# Designing a nanobody against a Kordiimonas peptide chaperone

The target is the HPr-rel-A system PqqD family peptide chaperone from Kordiimonas.

Target sequence: MPQGDKIYNDDRWLWYADQSHFSVEALGDISYVYCRRSGSTHVFNLVSIEMLQYLTIAPRRVSELVEAFPSILGVSREECPRGFVKRIFAELDDAGLLTARAAGGKP

Starting nanobody, numbered sequentially along the chain: QVQLQESGGGLVQAGGSLRLSCAASGNTSSINMMGWYRQAPGKEREFVAAIFRSGGTEYADSVKGRFTISRDNAKNTVYLQMNSLKPEDTAVYYCASNAQQYWGQGTQVTVSS

A model of the two together, with the target as the first chain:
């Protein structure tokens, strides 16, 4: 079981994507994302890229992301189950593209 | 390579409205998100609104209910309809695409009392 599910349910953490740490090159429905910190290139579909881009806007709790994401995709909650959203989130984190900071801590 | 050109800024009285446009050119098929940011003098650039390729939208809390982002896919143009403007909305408004990889040069919006 990935331990990320339990960490991702902890609303003490805000998560964001820092645009300076990666670059995106879209080719149709897929995108190549180069992570500067790892030197790795990842291939992501539209859903994953929209989550990554949403997370560049502001730091968010995973609970906030889970509730907002169907609206971002323009689909119903039934078409975008919470577990699906968390799985996509975990994939972005596993790729080294996300950063967490303590909620309510000093900036 | 994507180029972004904003237009529609200007001077308006509080309570008034403006519509900003952002025309994209170049490799526009690579655009997954377009959005608006703003920067007031002495402040950090802040998010205003975004529209995603799939059609979803997101707004900063300070503009929800007053601003509406929309897109004309045939023209590769994104619009920001700004209603009920306040002096606090005074800023340079920047269009951005693909998370913030590409930026326009900005358009000034000034809201007087």
């Amino acid at each position: 079981m990935p331990q990320g599910d339990k960490i991702y349910n902890d609303d003490r953490w805000l998560w964001y994507a820092d645009q300076s740490h990666f670059s995106v090159e879209a080719l149709g429905d897929i995108s190549y994302v180069y992570c500067r910190r790892s030197g790795s290139t990842h291939v992501f579909n539209l859903v994953s890229i929209e989550m990554l881009q949403y997370l560049t806007i502001a730091p968010r709790r995973v609970s906030e992301l889970v509730e907002a994401f169907p609206s971002i995709l323009g689909v119903s909650r039934e078409e975008c189950p919470r577990g699906f959203v968390k799985r996509i989130f975990a994939e972005l984190d596993d790729a080294g593209l996300l950063t967490a900071r303590a909620a309510g801590g000093k900036p | 390579q994507v180029q972004l050109q904003e237009s529609g800024g200007g001077l308006v009285q509080a309570g008034g409205s403006l519509r900003l446009s952002c025309a994209a050119s170049g490799n526009t098929s690579s655009i997954n998100m377009m959005g608006w940011y703003r920067q007031a003098p002495g402040k950090e650039r802040e998010f205003v609104a975004a529209i995603f390729r799939s059609g979803g939208t997101e707004y900063a809390d300070s503009v929800k209910g007053r601003f509406t982002i929309s897109r004309d896919n045939a023209k590769n143009t994104v619009y920001l309809q700004m209603n009920s403007l306040k002096p606090e909305d005074t800023a340079v408004y920047y269009c951005a695409s693909n998370a913030q990889q590409y930026w326009g040069q900005g358009t000034q919006v000034t809201v007087s009392s």

Every structure and outcome here comes from computation, and none has been measured.

## 1. R53K

What happens when the binder's Arg53, in CDR2, becomes lysine? R53K brings a predicted gain and enters the working design.

Arginine forms a salt bridge with target Asp29 and a hydrogen bond to the backbone of target Gly28. Lysine gives these up, keeping the packing against target Leu46 and the backbone hydrogen bond to target Glu50. Since contacts are only lost, they do not explain the gain.

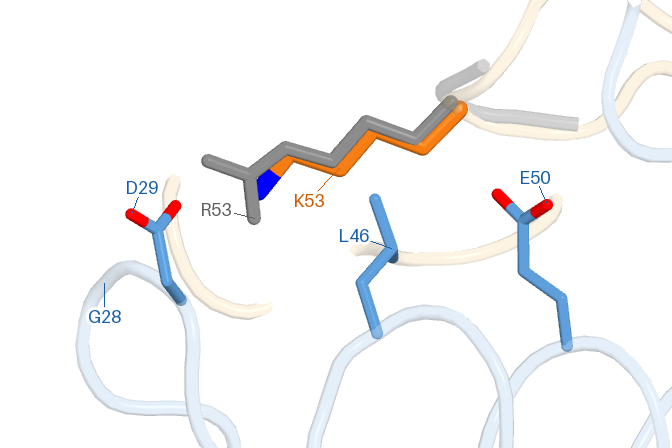
R53K, with the old side chain in gray, the new one in orange, and target Gly28, Asp29, Leu46 and Glu50 in blue. Throughout, dashed lines are the polar contacts of just the one model drawn; some don't hold up in repeat predictions, and the text doesn't count them.

## 2. F52I and A99Q

How does the design fare with F52I in CDR2 and A99Q in CDR3? The predicted loss is large, and neither change is kept.

In the working design, Phe52 lies against target Glu50, Gln53, Tyr54 and Ile72, while Ala99 rests on target Thr56. The variant cannot be placed reliably on the target. Isoleucine may cover these helical residues less well than a flat ring, or glutamine may crowd its site, but the pair cannot tell us which.

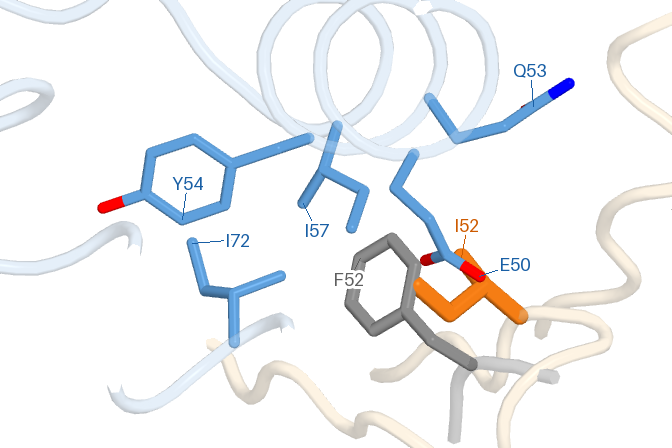
F52I beside target Glu50, Gln53, Tyr54, Ile57 and Ile72.

## 3. N32F

Suppose N32F puts an aromatic ring into CDR1: what would you expect? The result is a predicted gain, so Phe32 joins Lys53 in the working design.

Asn32 hydrogen-bonds to target Ser31 and touches target Ile49. Phenylalanine trades the bond for broader packing, across target Val24, Ala26, Ser31, Leu46 and Ile49. This mostly nonpolar patch, where strand meets helix, plausibly suits a ring better than a small amide. Elsewhere, binder Ser30 and Tyr102 pick up contacts with target Glu25, while binder Gln100 loses its hydrogen bond to the backbone of target Thr56.

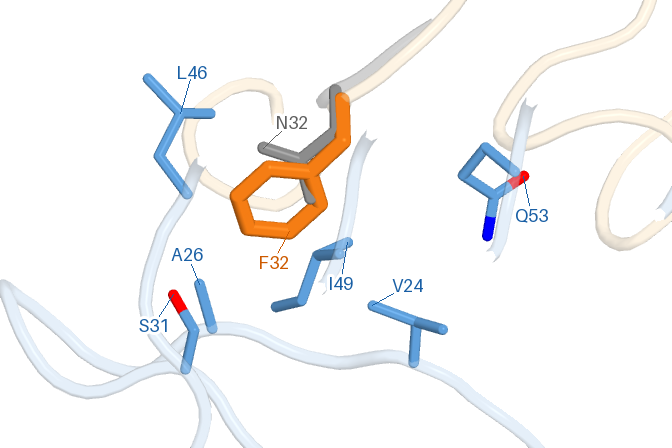
N32F among target Val24, Ala26, Ser31, Leu46, Ile49 and Gln53.

## 4. E58V and Q100R

What if E58V in CDR2 and Q100R in CDR3 make the binder more positive? The prediction is essentially unchanged, and the working design stays as it is.

Val58 still touches target Tyr54 but lacks glutamate's contact with target Ile57 and its salt bridge to target Arg60. At binder position 100, packing against target Gln19 gives way to a hydrogen bond with the backbone of target Thr56. The effects may both be small, or they may cancel.

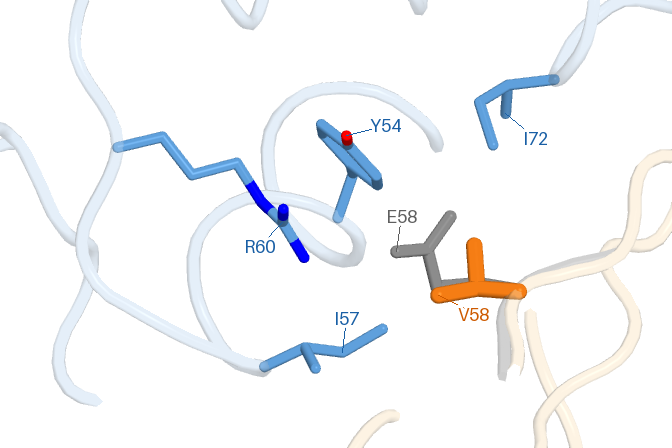
E58V near target Tyr54, Ile57, Arg60 and Ile72.

## 5. G56S

What does a small side chain do at the binder's Gly56, in CDR2? G56S produces a large predicted loss and is dropped.

Glycine makes a backbone-to-backbone hydrogen bond with target Ile72, whereas serine holds no lasting contact. The binder shifts, gaining some contacts elsewhere, but its Phe32 leaves target Val24 and Ser31, and its Ser30 leaves target Glu25. Glycine probably permits a close approach or a backbone shape that is difficult with a side chain.

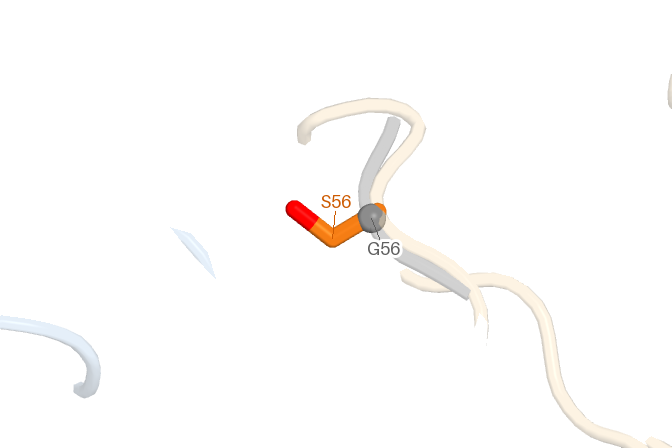
G56S, with the old binder laid onto the new pose.

## 6. G56L

And with a larger, hydrophobic residue at the same position? G56L also gives a large predicted loss, so glycine stays.

No dependable pose emerges, leaving no new contacts to compare with glycine's bond to target Ile72. That both serine and leucine fare badly suggests a problem of space or backbone geometry more than polarity.

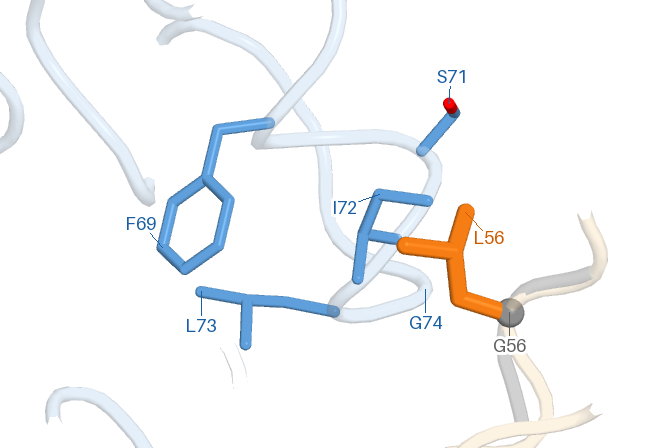
G56L laid onto the earlier design's pose, near target Phe69, Ser71, Ile72, Leu73 and Gly74.

## 7. A50S

What follows when A50S adds a hydroxyl group in CDR2? A large predicted loss follows, and the working design keeps alanine.

Either residue only grazes target Ile57, so the local contacts offer no explanation. Farther away, binder Ser30 and Tyr102 lose contacts with target Glu25, and binder Phe32 parts from target Ser31. Perhaps the hydroxyl disturbs the binder's own packing and moves its loops.

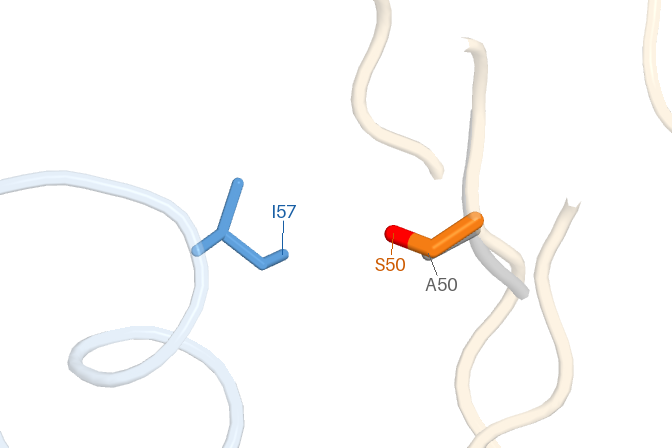
A50S next to target Ile57.

## 8. T28V and Q100G

Where do T28V in CDR1 and Q100G in CDR3 take us? Together they yield a predicted gain, and both are carried forward.

Neither threonine nor valine at binder position 28 keeps a steady hold on the target. Gln100 lies against target Gln19, which glycine hardly reaches. These contacts do not account for the gain. Glycine might let CDR3 settle more comfortably, but neither change is tested alone, so the credit belongs to the pair.

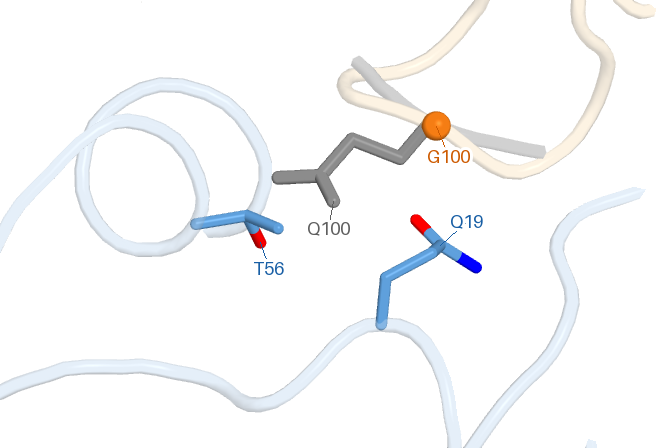
Q100G with target Gln19 and Thr56.

## 9. S30N

How does an amide compare with a hydroxyl at the binder's Ser30, in CDR1? S30N comes out as a predicted loss and is set aside.

Serine packs against target Glu25 and hydrogen-bonds both to it and to the backbone of target Ala26. Asparagine bonds to the backbones of target Val24 and Ala26, abandoning Glu25. Binder Phe32 and Gln101 also lose some packing. The shorter side chain seems to fit this strand better.

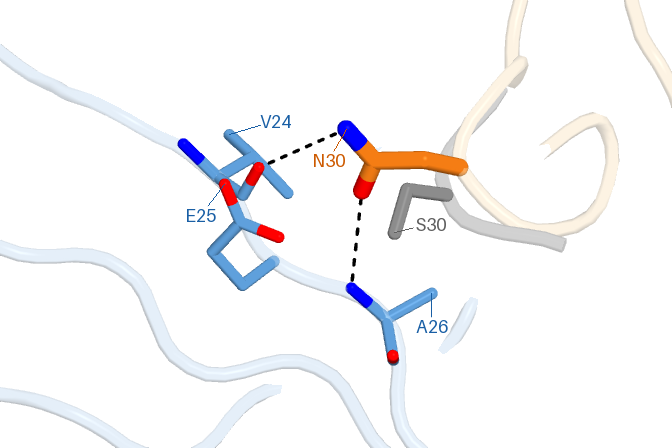
S30N alongside target Val24, Glu25 and Ala26.

## 10. S54K

What would you predict for S54K, which adds a long, positive side chain to CDR2? It is a predicted loss, and Ser54 remains.

Serine hydrogen-bonds to target Glu50 through both its backbone and its hydroxyl, and touches target Leu73. Lysine lies against target Leu46 and Leu73, with neither those bonds nor a salt bridge to Glu50. Well-placed hydrogen bonds appear to matter more here than an opposite charge nearby.

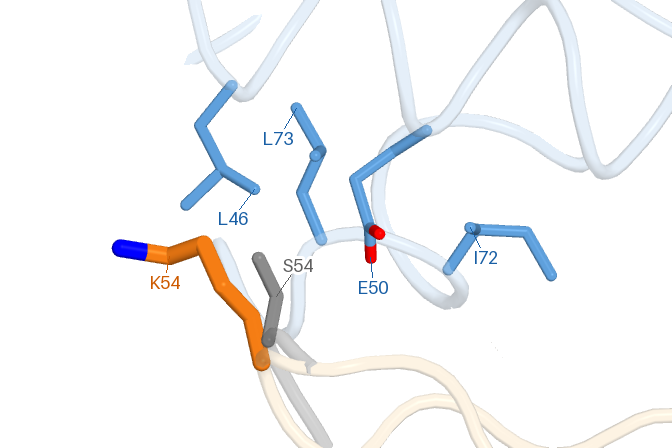
S54K with target Leu46, Glu50, Ile72 and Leu73.

## 11. E58V

What does E58V do on its own? The prediction stays about level, so the working design retains Glu58.

By now this CDR2 glutamate rests against target Tyr54 and Ile72, without its earlier salt bridge. Valine touches target Tyr54 and Ile57. One modest packing arrangement seems to substitute for another, suggesting that the negative charge is dispensable.

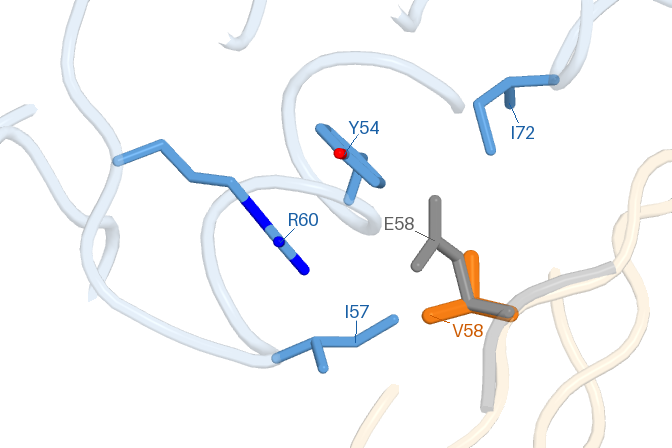
E58V beside target Tyr54, Ile57, Arg60 and Ile72.

## 12. Y102F

What comes of removing a hydroxyl from CDR3 with Y102F? There is no clear predicted gain or loss, and the change is not adopted.

Tyr102 hydrogen-bonds to target Glu25, while phenylalanine has no persistent target contact. Binder Ser30 and Gln101 lose their hydrogen bonds to Glu25 as well. These bonds may be worth little overall, since water can also satisfy an exposed carboxylate.

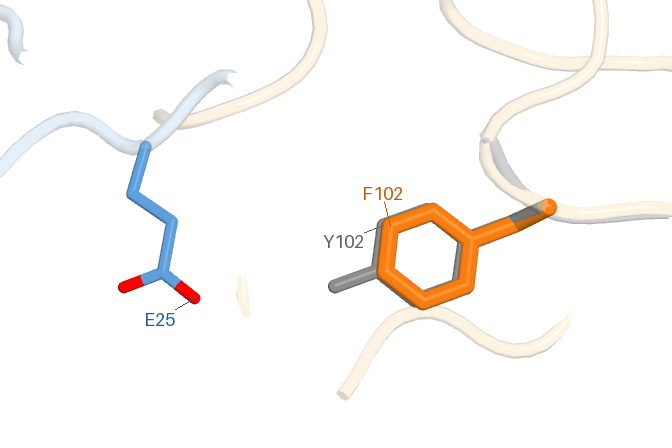
Y102F near target Glu25.

## 13. F32I

How does a branched hydrophobic side chain compare with the ring at the binder's position 32? F32I gives a predicted loss, leaving Phe32 in place.

Phenylalanine spans target Val24, Ser31, Leu46 and Ile49. Isoleucine contacts only the target's helix, at Ile49, Glu50 and Gln53, and binder Ser30 loses its hold on target Glu25 and Ala26. Hydrophobicity alone is apparently insufficient: the ring's reach may be what holds CDR1 against the strands.

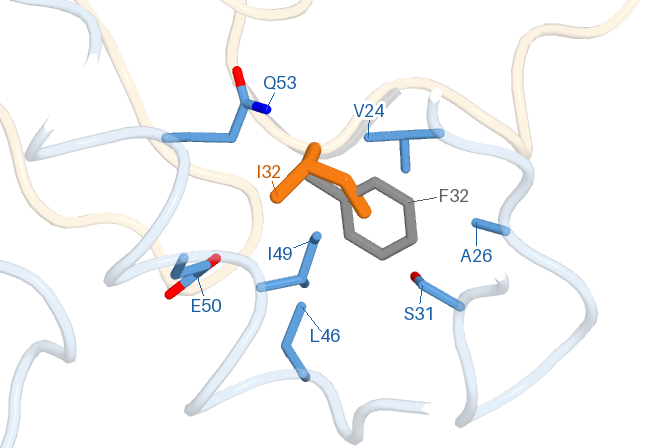
F32I among target Val24, Ala26, Ser31, Leu46, Ile49, Glu50 and Gln53.

## 14. S29F and K53H

What about introducing two rings, through S29F in CDR1 and K53H in CDR2? The pair ends in a predicted loss and is discarded.

Binder residue 29 merely brushes target Ala26 before and after. His53, like lysine, lies against target Leu46 and keeps the backbone bond to target Glu50. The contacts reveal neither the cause nor which change is responsible.

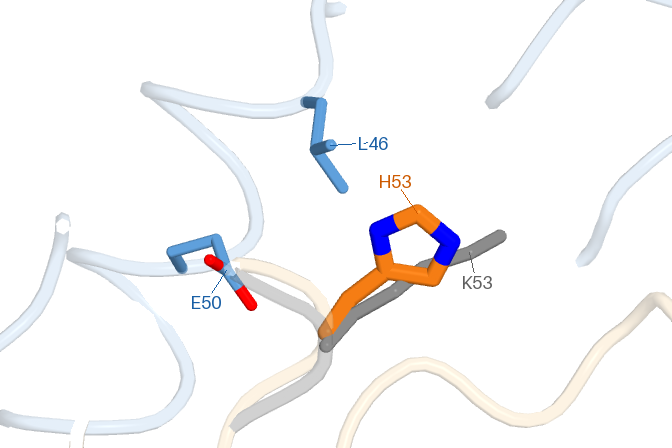
K53H with target Leu46 and Glu50.

## 15. G56T and N98S

How do G56T in CDR2 and N98S in CDR3 behave together? They bring a large predicted loss, and neither goes forward.

Thr56 touches target Ile72 and bonds to the backbone of target Ser71, but glycine's backbone bond to Ile72 is gone. Ser98 scarcely reaches target Gln53, against which Asn98 packs, and binder Ser30 detaches from target Glu25 and Ala26. The earlier replacements of Gly56 make G56T the likelier cause, though N98S may contribute.

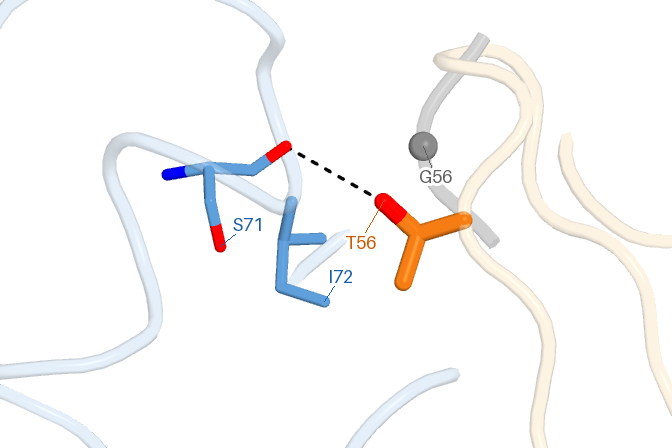
G56T beside target Ser71 and Ile72.

## 16. A99M

What happens when A99M lengthens a nonpolar side chain in CDR3? The outcome is a large predicted loss, so Ala99 stays.

Alanine sits on target Thr56, with its backbone bonded to target Gln53. Methionine reaches target Phe22, Val24, Leu52, Gln53 and Thr56, and its backbone bond switches to target Gln19. Meanwhile binder Ser30 loses target Glu25 and Ala26. The extra bulk may gain local packing at the expense of the wider fit, which would also be consistent with the trial containing A99Q.

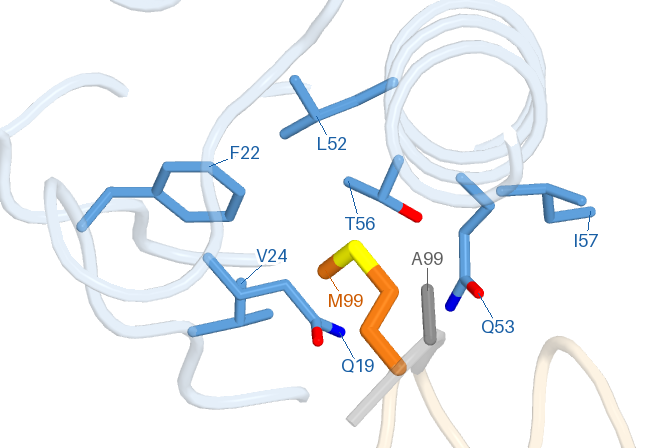
A99M among target Gln19, Phe22, Val24, Leu52, Gln53, Thr56 and Ile57.

## 17. M33A

And what if M33A shortens a nonpolar side chain in CDR1? The predicted loss is large, and the working design keeps Met33.

Methionine lies across target Gln53 and Ile57, whereas alanine only skims Gln53. Binder Ala99 picks up target Ile57, but binder Ser30, Phe32 and Gln101 each lose some packing. Methionine probably fills space against the helix and steadies its neighbors.

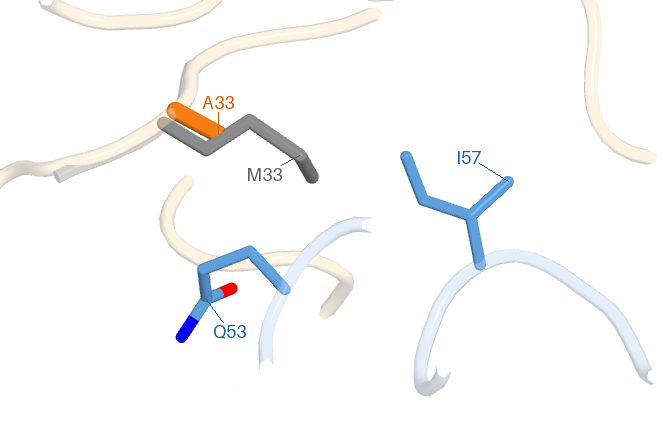
M33A next to target Gln53 and Ile57.

## The final design and what the target wants

The best design carries T28V, N32F, R53K and Q100G. It shows a large predicted gain over the start, and its interface is modelled with confidence.

Final sequence: QVQLQESGGGLVQAGGSLRLSCAASGNVSSIFMMGWYRQAPGKEREFVAAIFKSGGTEYADSVKGRFTISRDNAKNTVYLQMNSLKPEDTAVYYCASNAGQYWGQGTQVTVSS

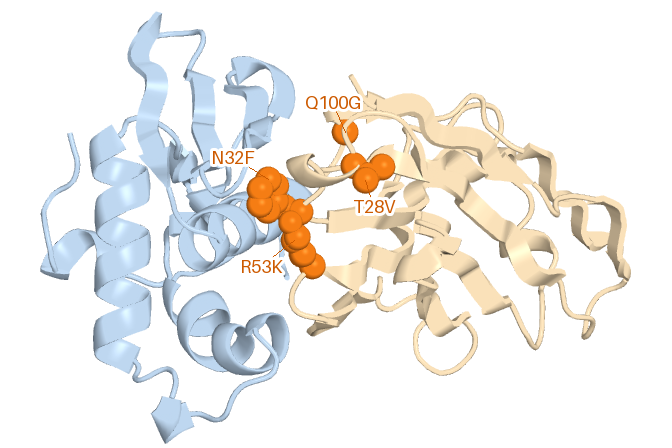
The final complex, with the target in pale blue, the binder in pale orange, and side chains that differ from the start as orange spheres.

The predictions favor a binder that covers the target's helical surface with nonpolar side chains while holding the neighboring strand. That means an aromatic ring at binder position 32, reaching from target Val24 to Ile49, and a long side chain such as Met33 over target Gln53 and Ile57. Binder Phe52 and framework Phe47 extend this packing, although Phe52 is changed only in a pair and Phe47 is untested.

Around them, the predictions favor small binder residues: Gly56 for its backbone bond to target Ile72, Ser54 for target Glu50, Ser30 for the strand, and alanine at positions 50 and 99. Lysine is preferred to arginine at 53, and Val28 with Gly100 helps as a pair, for reasons the contacts leave open. Position 58 tolerates valine, and 102 tolerates phenylalanine.

The changes to avoid, on these predictions, are adding a side chain at binder position 56, enlarging the other small residues, shortening Met33 and giving up the ring at 32.